Binding a Solimonas cysteine methyltransferase with a nanobody

This site on the cysteine methyltransferase from Solimonas poses a mixed chemical problem. Its helices and loops present nonpolar side chains, charged groups and exposed backbone, and a binder must compensate for any hydrogen bonds to water that it displaces. All structures here, and all verdicts on whether a swap helps, hurts or preserves binding, are computed rather than measured.

Target: MGKLQEDFEKIWATIRRVPLGRVATYGQIAAESGFVKRPRLTAQALAHVPPGMEIPWHRIINAQGKSSLPEGSRGNREQLKRLKNEGVKIVKGKIDLEVYRWRPRSLAPLLD

Starting nanobody: EVQLVESGGGLVQPGGSLTLSCAASGFISSGSSMAWYRQAPGKKRELVAGIIFDFPPLYMDSVKGRFTISRDNAKNSVYLQMNSLRAEDTAVYYCATGSGPGFLSRPAFFDLWGQGTLVTVSS

Folding the sequences together gives this model.
């Protein structure tokens, strides 16, 4: 499964670029990784992170500015705790994407 | 309220096989993550195998090629076929489920756990 693993590694590398205090959507991560309109690929890559790999998974949220984990679940609470500790304001489970969305510079090479 | 019940554990010789079953008492959607974890005495609980949606399963390296996870949504069940068993596979095996896209190798993404079934591999 070399091709799928290579796709995951691109996704993981992109996720690592999301800075402390910023968030990105599943679709945004996929697009930044070269996989336009593939938010499910981001979800799959996150599900398949190997044991022991450190990755800022908590910075990945849905297009509504919310955790995709069920409200009140252990993962949901952990994600929101980590984001709050990074200075991200969360109001009734929502994050203002106009304020907190990651704005990468990686698209500049494509405009050359 | 959904409950998970594991079965199929027992004593087996090295090289032998076992099938673990995990039955849910209620509906488990195809969007739920389901996984087998194991815990040997004195060690941390670790992922054995996990499955979510129609994605390929994730296996820990030491069980790849020997273990197979499968899911039967009609029966609300998940299975672990364990072949070529070794002494190092001795552990309590736990079934777990979580909702939404989650990290299969991180226990924090699983909200519901079975009580466990003991697998002992001994010559």
């Amino acid at each position: 499964m070399g091709k799928l693993q290579e796709d995951f590694e691109k996704i993981w590398a992109t996720i690592r670029r999301v800075p402390l205090g910023r968030v990105a959507t599943y679709g945004q991560i996929a697009a930044e990784s070269g996989f336009v309109k593939r938010p499910r690929l981001t979800a799959q890559a996150l599900a398949h992170v190997p044991p022991g790999m450190e990755i800022p998974w908590h910075r990945i949220i849905n297009a509504q500015g919310k955790s995709s984990l069920p409200e009140g679940s252990r993962g949901n609470r952990e994600q929101l705790k980590r984001l709050k500790n990074e200075g991200v304001k969360i109001v009734k489970g929502k994050i203002d994407l106009e304020v907190y969305r990651w704005r990468p510079r990686s698209l500049a090479p494509l405009l050359d | 309220e959904v409950q998970l019940v594991e079965s199929g554990g027992g004593l087996v010789q090295p090289g032998g096989s076992l099938t673990l079953s995990c039955a849910a008492s209620g509906f488990i959607s195809s969007g739920s993550s389901m996984a087998w974890y194991r815990q040997a005495p004195g060690k941390k609980r670790e992922l054995v195998a996990g499955i979510i949606f129609d994605f390929p399963p994730l296996y820990m390296d030491s069980v790849k090629g020997r273990f197979t996870i499968s899911r039967d949504n009609a029966k609300n069940s998940v299975y672990l076929q364990m072949n070529s068993l070794r002494a190092e596979d001795t552990a309590v095996y736990y079934c777990a489920t979580g909702s939404g896209p989650g990290f299969l190798s991180r226990p924090a993404f699983f909200d519901l756990w079975g009580q466990g079934t003991l697998v002992t591999v001994s010559s």

Numbering is sequential along each chain, not by an antibody scheme. Swaps are in the binder, and target residues are labelled as such. Each mutant is built from and compared with the parent, the best design so far.

1. Q: Suppose someone swaps in A108L. Is that an upgrade? A: Yes, a large predicted upgrade. In the CDR3 loop, A108 only grazes target R74 and G75, whereas leucine packs against both and reaches target W57 and E78. The larger nonpolar side chain probably fills space that alanine leaves empty. This mutant becomes the parent.

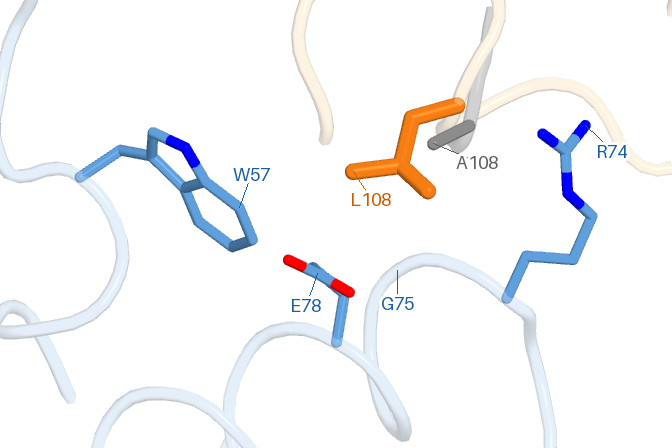
A108L beside target W57, R74, G75 and E78, with the old side chain gray, the new one orange and target residues blue. The close-ups each come from a single predicted structure, whose polar contacts are dashed; a bond that most other predictions lack is treated as absent in the text.

2. Q: Does S99A+L104N bind less or more avidly than the parent? A: Far less avidly, by prediction. In the parent, S99 rests on target P70 and L104 makes a backbone-to-backbone hydrogen bond with target A47. The mutant cannot be placed reliably, so neither swap can be singled out.

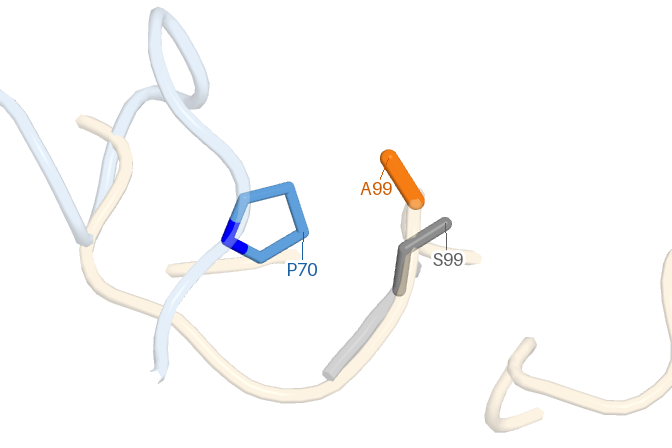
S99A near target P70, with the mutant laid onto the parent's pose.

3. Q: Real talk, is G100A+L108H bad news? A: Yes, predicted binding suffers badly. G100 has no steady target contact, while L108 lies against the patch around target W57. The mutant's placement is uncertain. Polar histidine may suit that patch poorly, but losing glycine's flexibility could also matter.

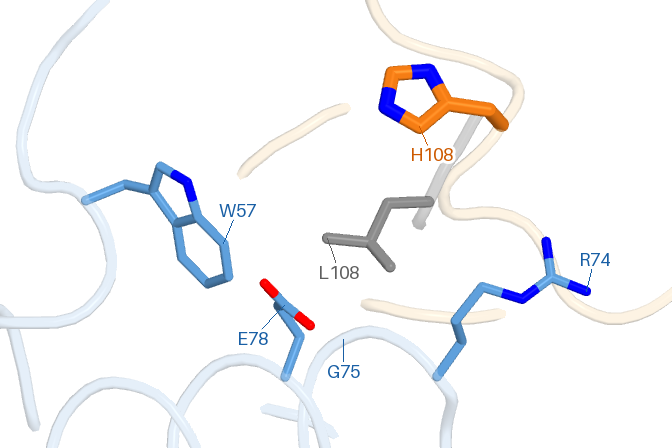
L108H beside target W57, R74, G75 and E78.

4. Q: Would swapping in L58Y be an upgrade? A: No, a predicted downgrade. Both leucine and tyrosine at this CDR2 position lean on target H48, and binder I52 gains contact with target A47. These contacts do not explain the decline.

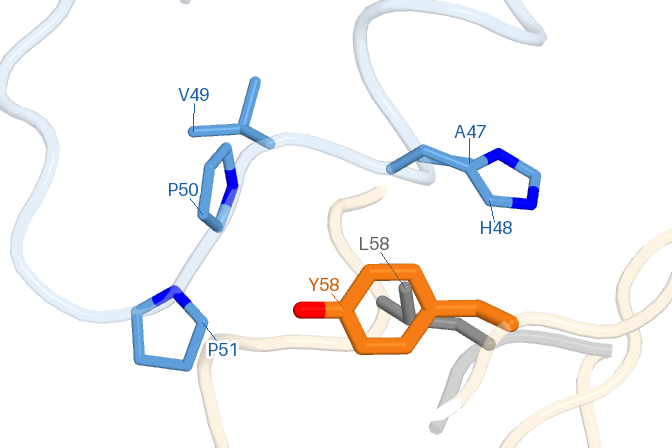
L58Y beside target A47, H48, V49, P50 and P51.

5. Q: Does F55Y+P101L bind less or more avidly? A: About equally avidly, as modelled. At position 55 in CDR2, tyrosine keeps target Q44 and H48 but loses R40 and A43, and binder D54 loses its salt bridge to target R40. L101 keeps target S68 and adds Y26 and A43. Gains and losses may cancel, and the parent stays.

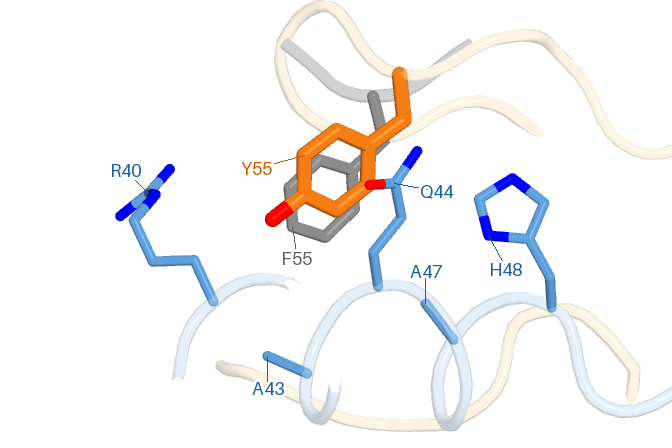
F55Y beside target R40, A43, Q44 and H48.

6. Q: Is P56N+D111Y bad news for binding? A: Yes, predicted binding falls sharply. N56 retains the backbone hydrogen bond to target H48 and adds contact with target M1. Y111 rests on target P70, but the hydrogen bonds from binder positions 110 and 111 to target R74 disappear. That loss is a plausible cause, though neither swap is tested alone.

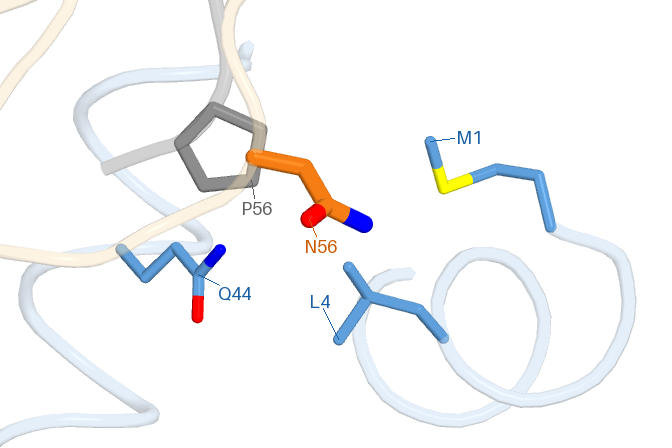
P56N beside target M1, L4 and Q44.

7. Q: Suppose someone swaps in G98A+F103P. Is that an upgrade? A: No, a computed downgrade. Position 98 makes no lasting target contact either way. F103 touches target L46, V49, I55 and W57, of which proline keeps only V49. Lost nonpolar packing may be responsible, or either swap may reshape the loop.

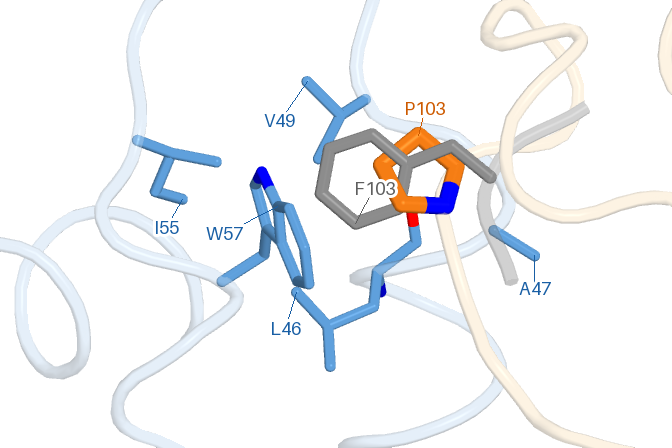
F103P beside target L46, V49, I55 and W57.

8. Q: Does P101V bind less or more avidly than the parent? A: About equally avidly, by prediction. Valine trades proline's contact with target S68 for one with target A43, suggesting some latitude here. The parent stays.

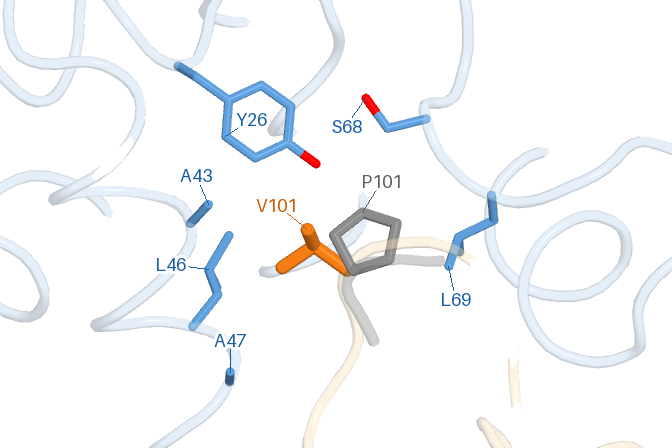
P101V beside target Y26, A43, S68 and L69.

9. Q: Real talk, is L108E bad news? A: Yes, modelled binding suffers greatly. Glutamate loses leucine's packing against target W57 and E78 and only brushes target R74 and G75. A negative charge is probably costly to bury here, especially near target E78.

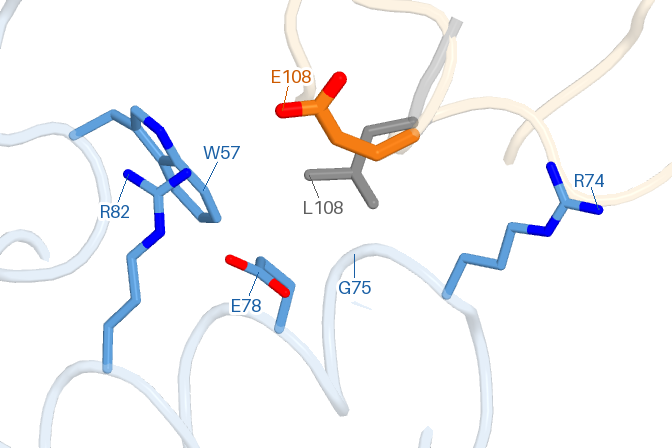
L108E beside target W57, R74, G75, E78 and R82.

10. Q: Would swapping in F55K be an upgrade? A: No, a predicted downgrade. Phenylalanine covers target R40, A43, Q44 and H48, while lysine keeps only Q44. The salt bridge from binder D54 to target R40 also goes, but it does so in the neutral mutant containing F55Y too. Losing the ring, or putting positive charge near target R40, may therefore matter more.

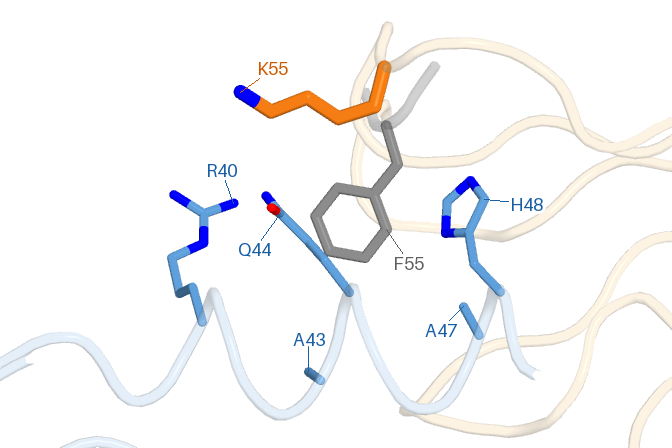
F55K beside target R40, A43, Q44 and H48.

11. Q: Does L58H bind less or more avidly? A: Less avidly, as computed. Histidine still touches target H48, but binder P56 loses its backbone hydrogen bond to that residue. Together with L58Y, this suggests that leucine suits the spot better than a ring bearing polar groups.

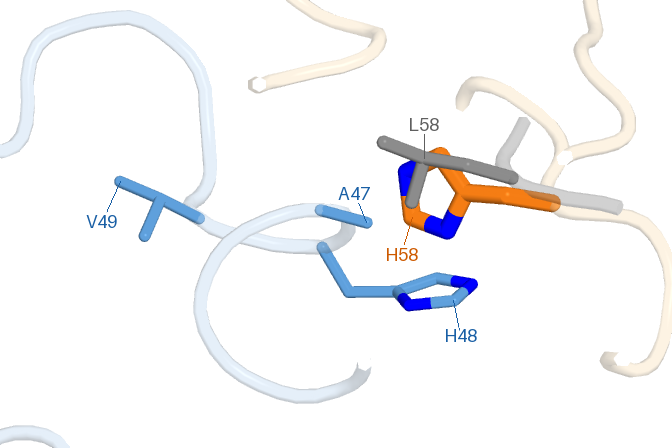
L58H beside target A47, H48 and V49.

12. Q: Is L108N bad news for binding? A: Yes, predicted binding drops steeply. Leucine's snug fit around target W57 gives way to a complex with no dependable arrangement. Asparagine is close to leucine in size, so its polarity is the likely problem.

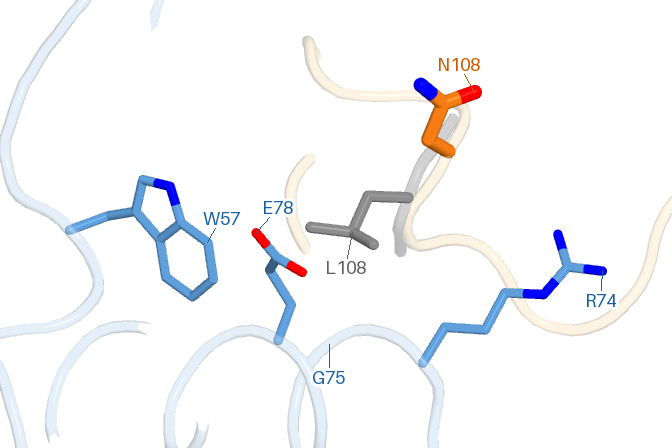
L108N beside target W57, R74, G75 and E78.

13. Q: Suppose someone swaps in S99F+S105W. Is that an upgrade? A: No, a large predicted downgrade. Position 99 still meets target P70. S105 touches target P51 and hydrogen-bonds to the backbone of target V49, whereas tryptophan bonds to the backbone of target A47. Binder F103 also leaves target V49 and I55 for L69. Added bulk at either position may displace the loop.

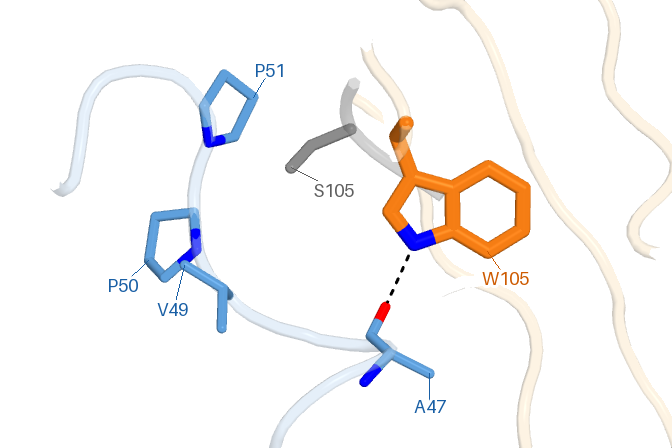
S105W beside target A47, V49, P50 and P51.

14. Q: Does G102W bind less or more avidly? A: Less avidly, by prediction. Glycine skims target A47 and L69, while tryptophan presses against target Y26, L46, W57 and L69. However, binder P101 loses target S68, and binder L108 loses target G75. The big ring may gain its contacts at its neighbours' expense.

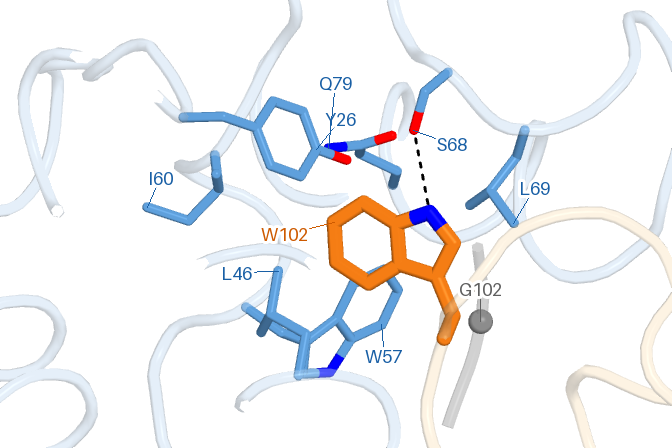
G102W beside target Y26, L46, W57 and L69.

15. Q: Real talk, is D54Y+P56H bad news? A: Yes, predicted binding suffers. Tyrosine gives up D54's salt bridge to target R40 and finds no stable contact. H56 keeps the backbone hydrogen bond to target H48 and adds contact with target L4. The lost charge pair is a plausible cause, but the two effects are not separated.

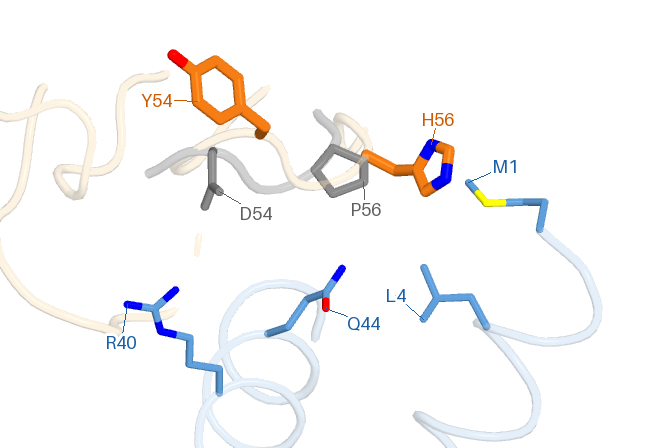
D54Y+P56H beside target M1, L4, R40 and Q44.

16. Q: Would swapping in P101G+F109L be an upgrade? A: No, a large computed downgrade. In the parent, P101 meets target S68 and F109 nestles against target W57, L69 and G75. The mutant has no trustworthy placement. A looser loop, the missing aromatic ring or both could be responsible.

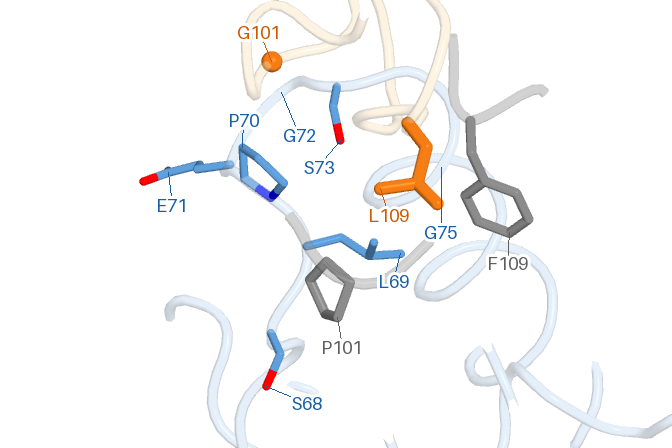
P101G+F109L near target S68, L69, P70 and G75, with the mutant laid onto the parent's pose.

17. Q: Does G102I+F103I bind less or more avidly? A: More avidly, by prediction. Like glycine, I102 only skims target A47 and L69, now also brushing L46. I103 keeps target V49 and W57 but loses L46 and I55. Binder F55 loses target H48, and binder R106 loses a salt bridge to target E54. The contacts do not explain the gain, and neither swap can be credited alone. This mutant becomes the parent.

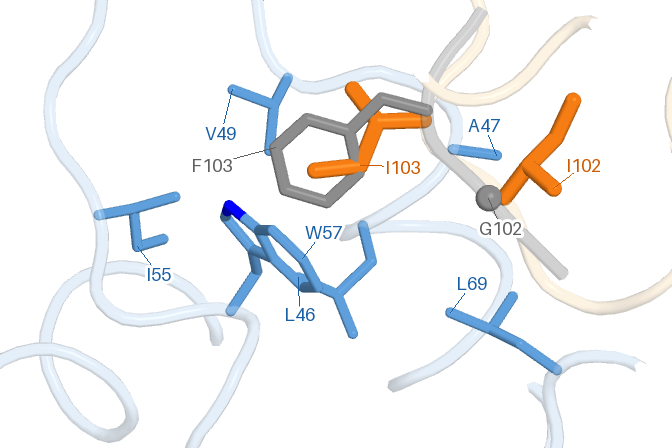
G102I+F103I beside target L46, A47, V49, I55, W57 and L69.

The best design overall is A108L+G102I+F103I. Its interface is modelled with confidence, and it is predicted to bind far better than the starting nanobody.

Final nanobody: EVQLVESGGGLVQPGGSLTLSCAASGFISSGSSMAWYRQAPGKKRELVAGIIFDFPPLYMDSVKGRFTISRDNAKNSVYLQMNSLRAEDTAVYYCATGSGPIILSRPLFFDLWGQGTLVTVSS

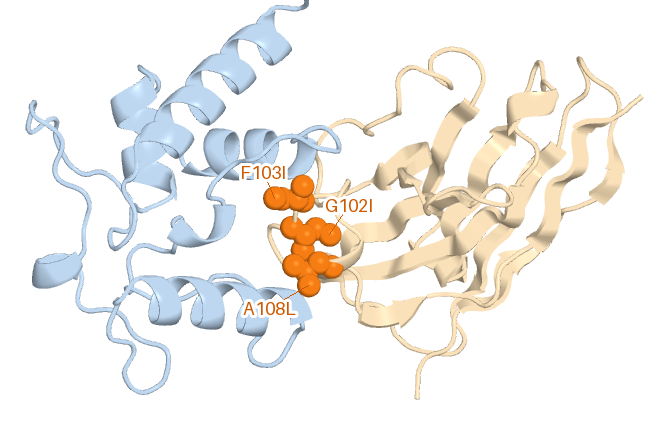
The final complex, with the target pale blue, the binder pale orange and the side chains changed by A108L+G102I+F103I as orange spheres.

What does this target want from a binder? The predictions favor nonpolar CDR3 side chains around target W57: leucine at 108, phenylalanine at 109, and isoleucine at 103 paired with isoleucine at 102. The best design also keeps hydrogen bonds from L104, S105, R106 and D111 to the target's backbone. In CDR2, the predictions favor keeping acidic D54 opposite target R40, an aromatic ring at 55, and leucine at 58 against target H48. Position 101 tolerates valine.

They disfavor polar or charged side chains at 108, lysine at 55, tyrosine or histidine at 58, and tryptophan at 102. Proline at 103 and bulky rings at 99 and 105 are also suspect, though tested only in paired swaps. Extra contacts alone do not ensure better predicted binding.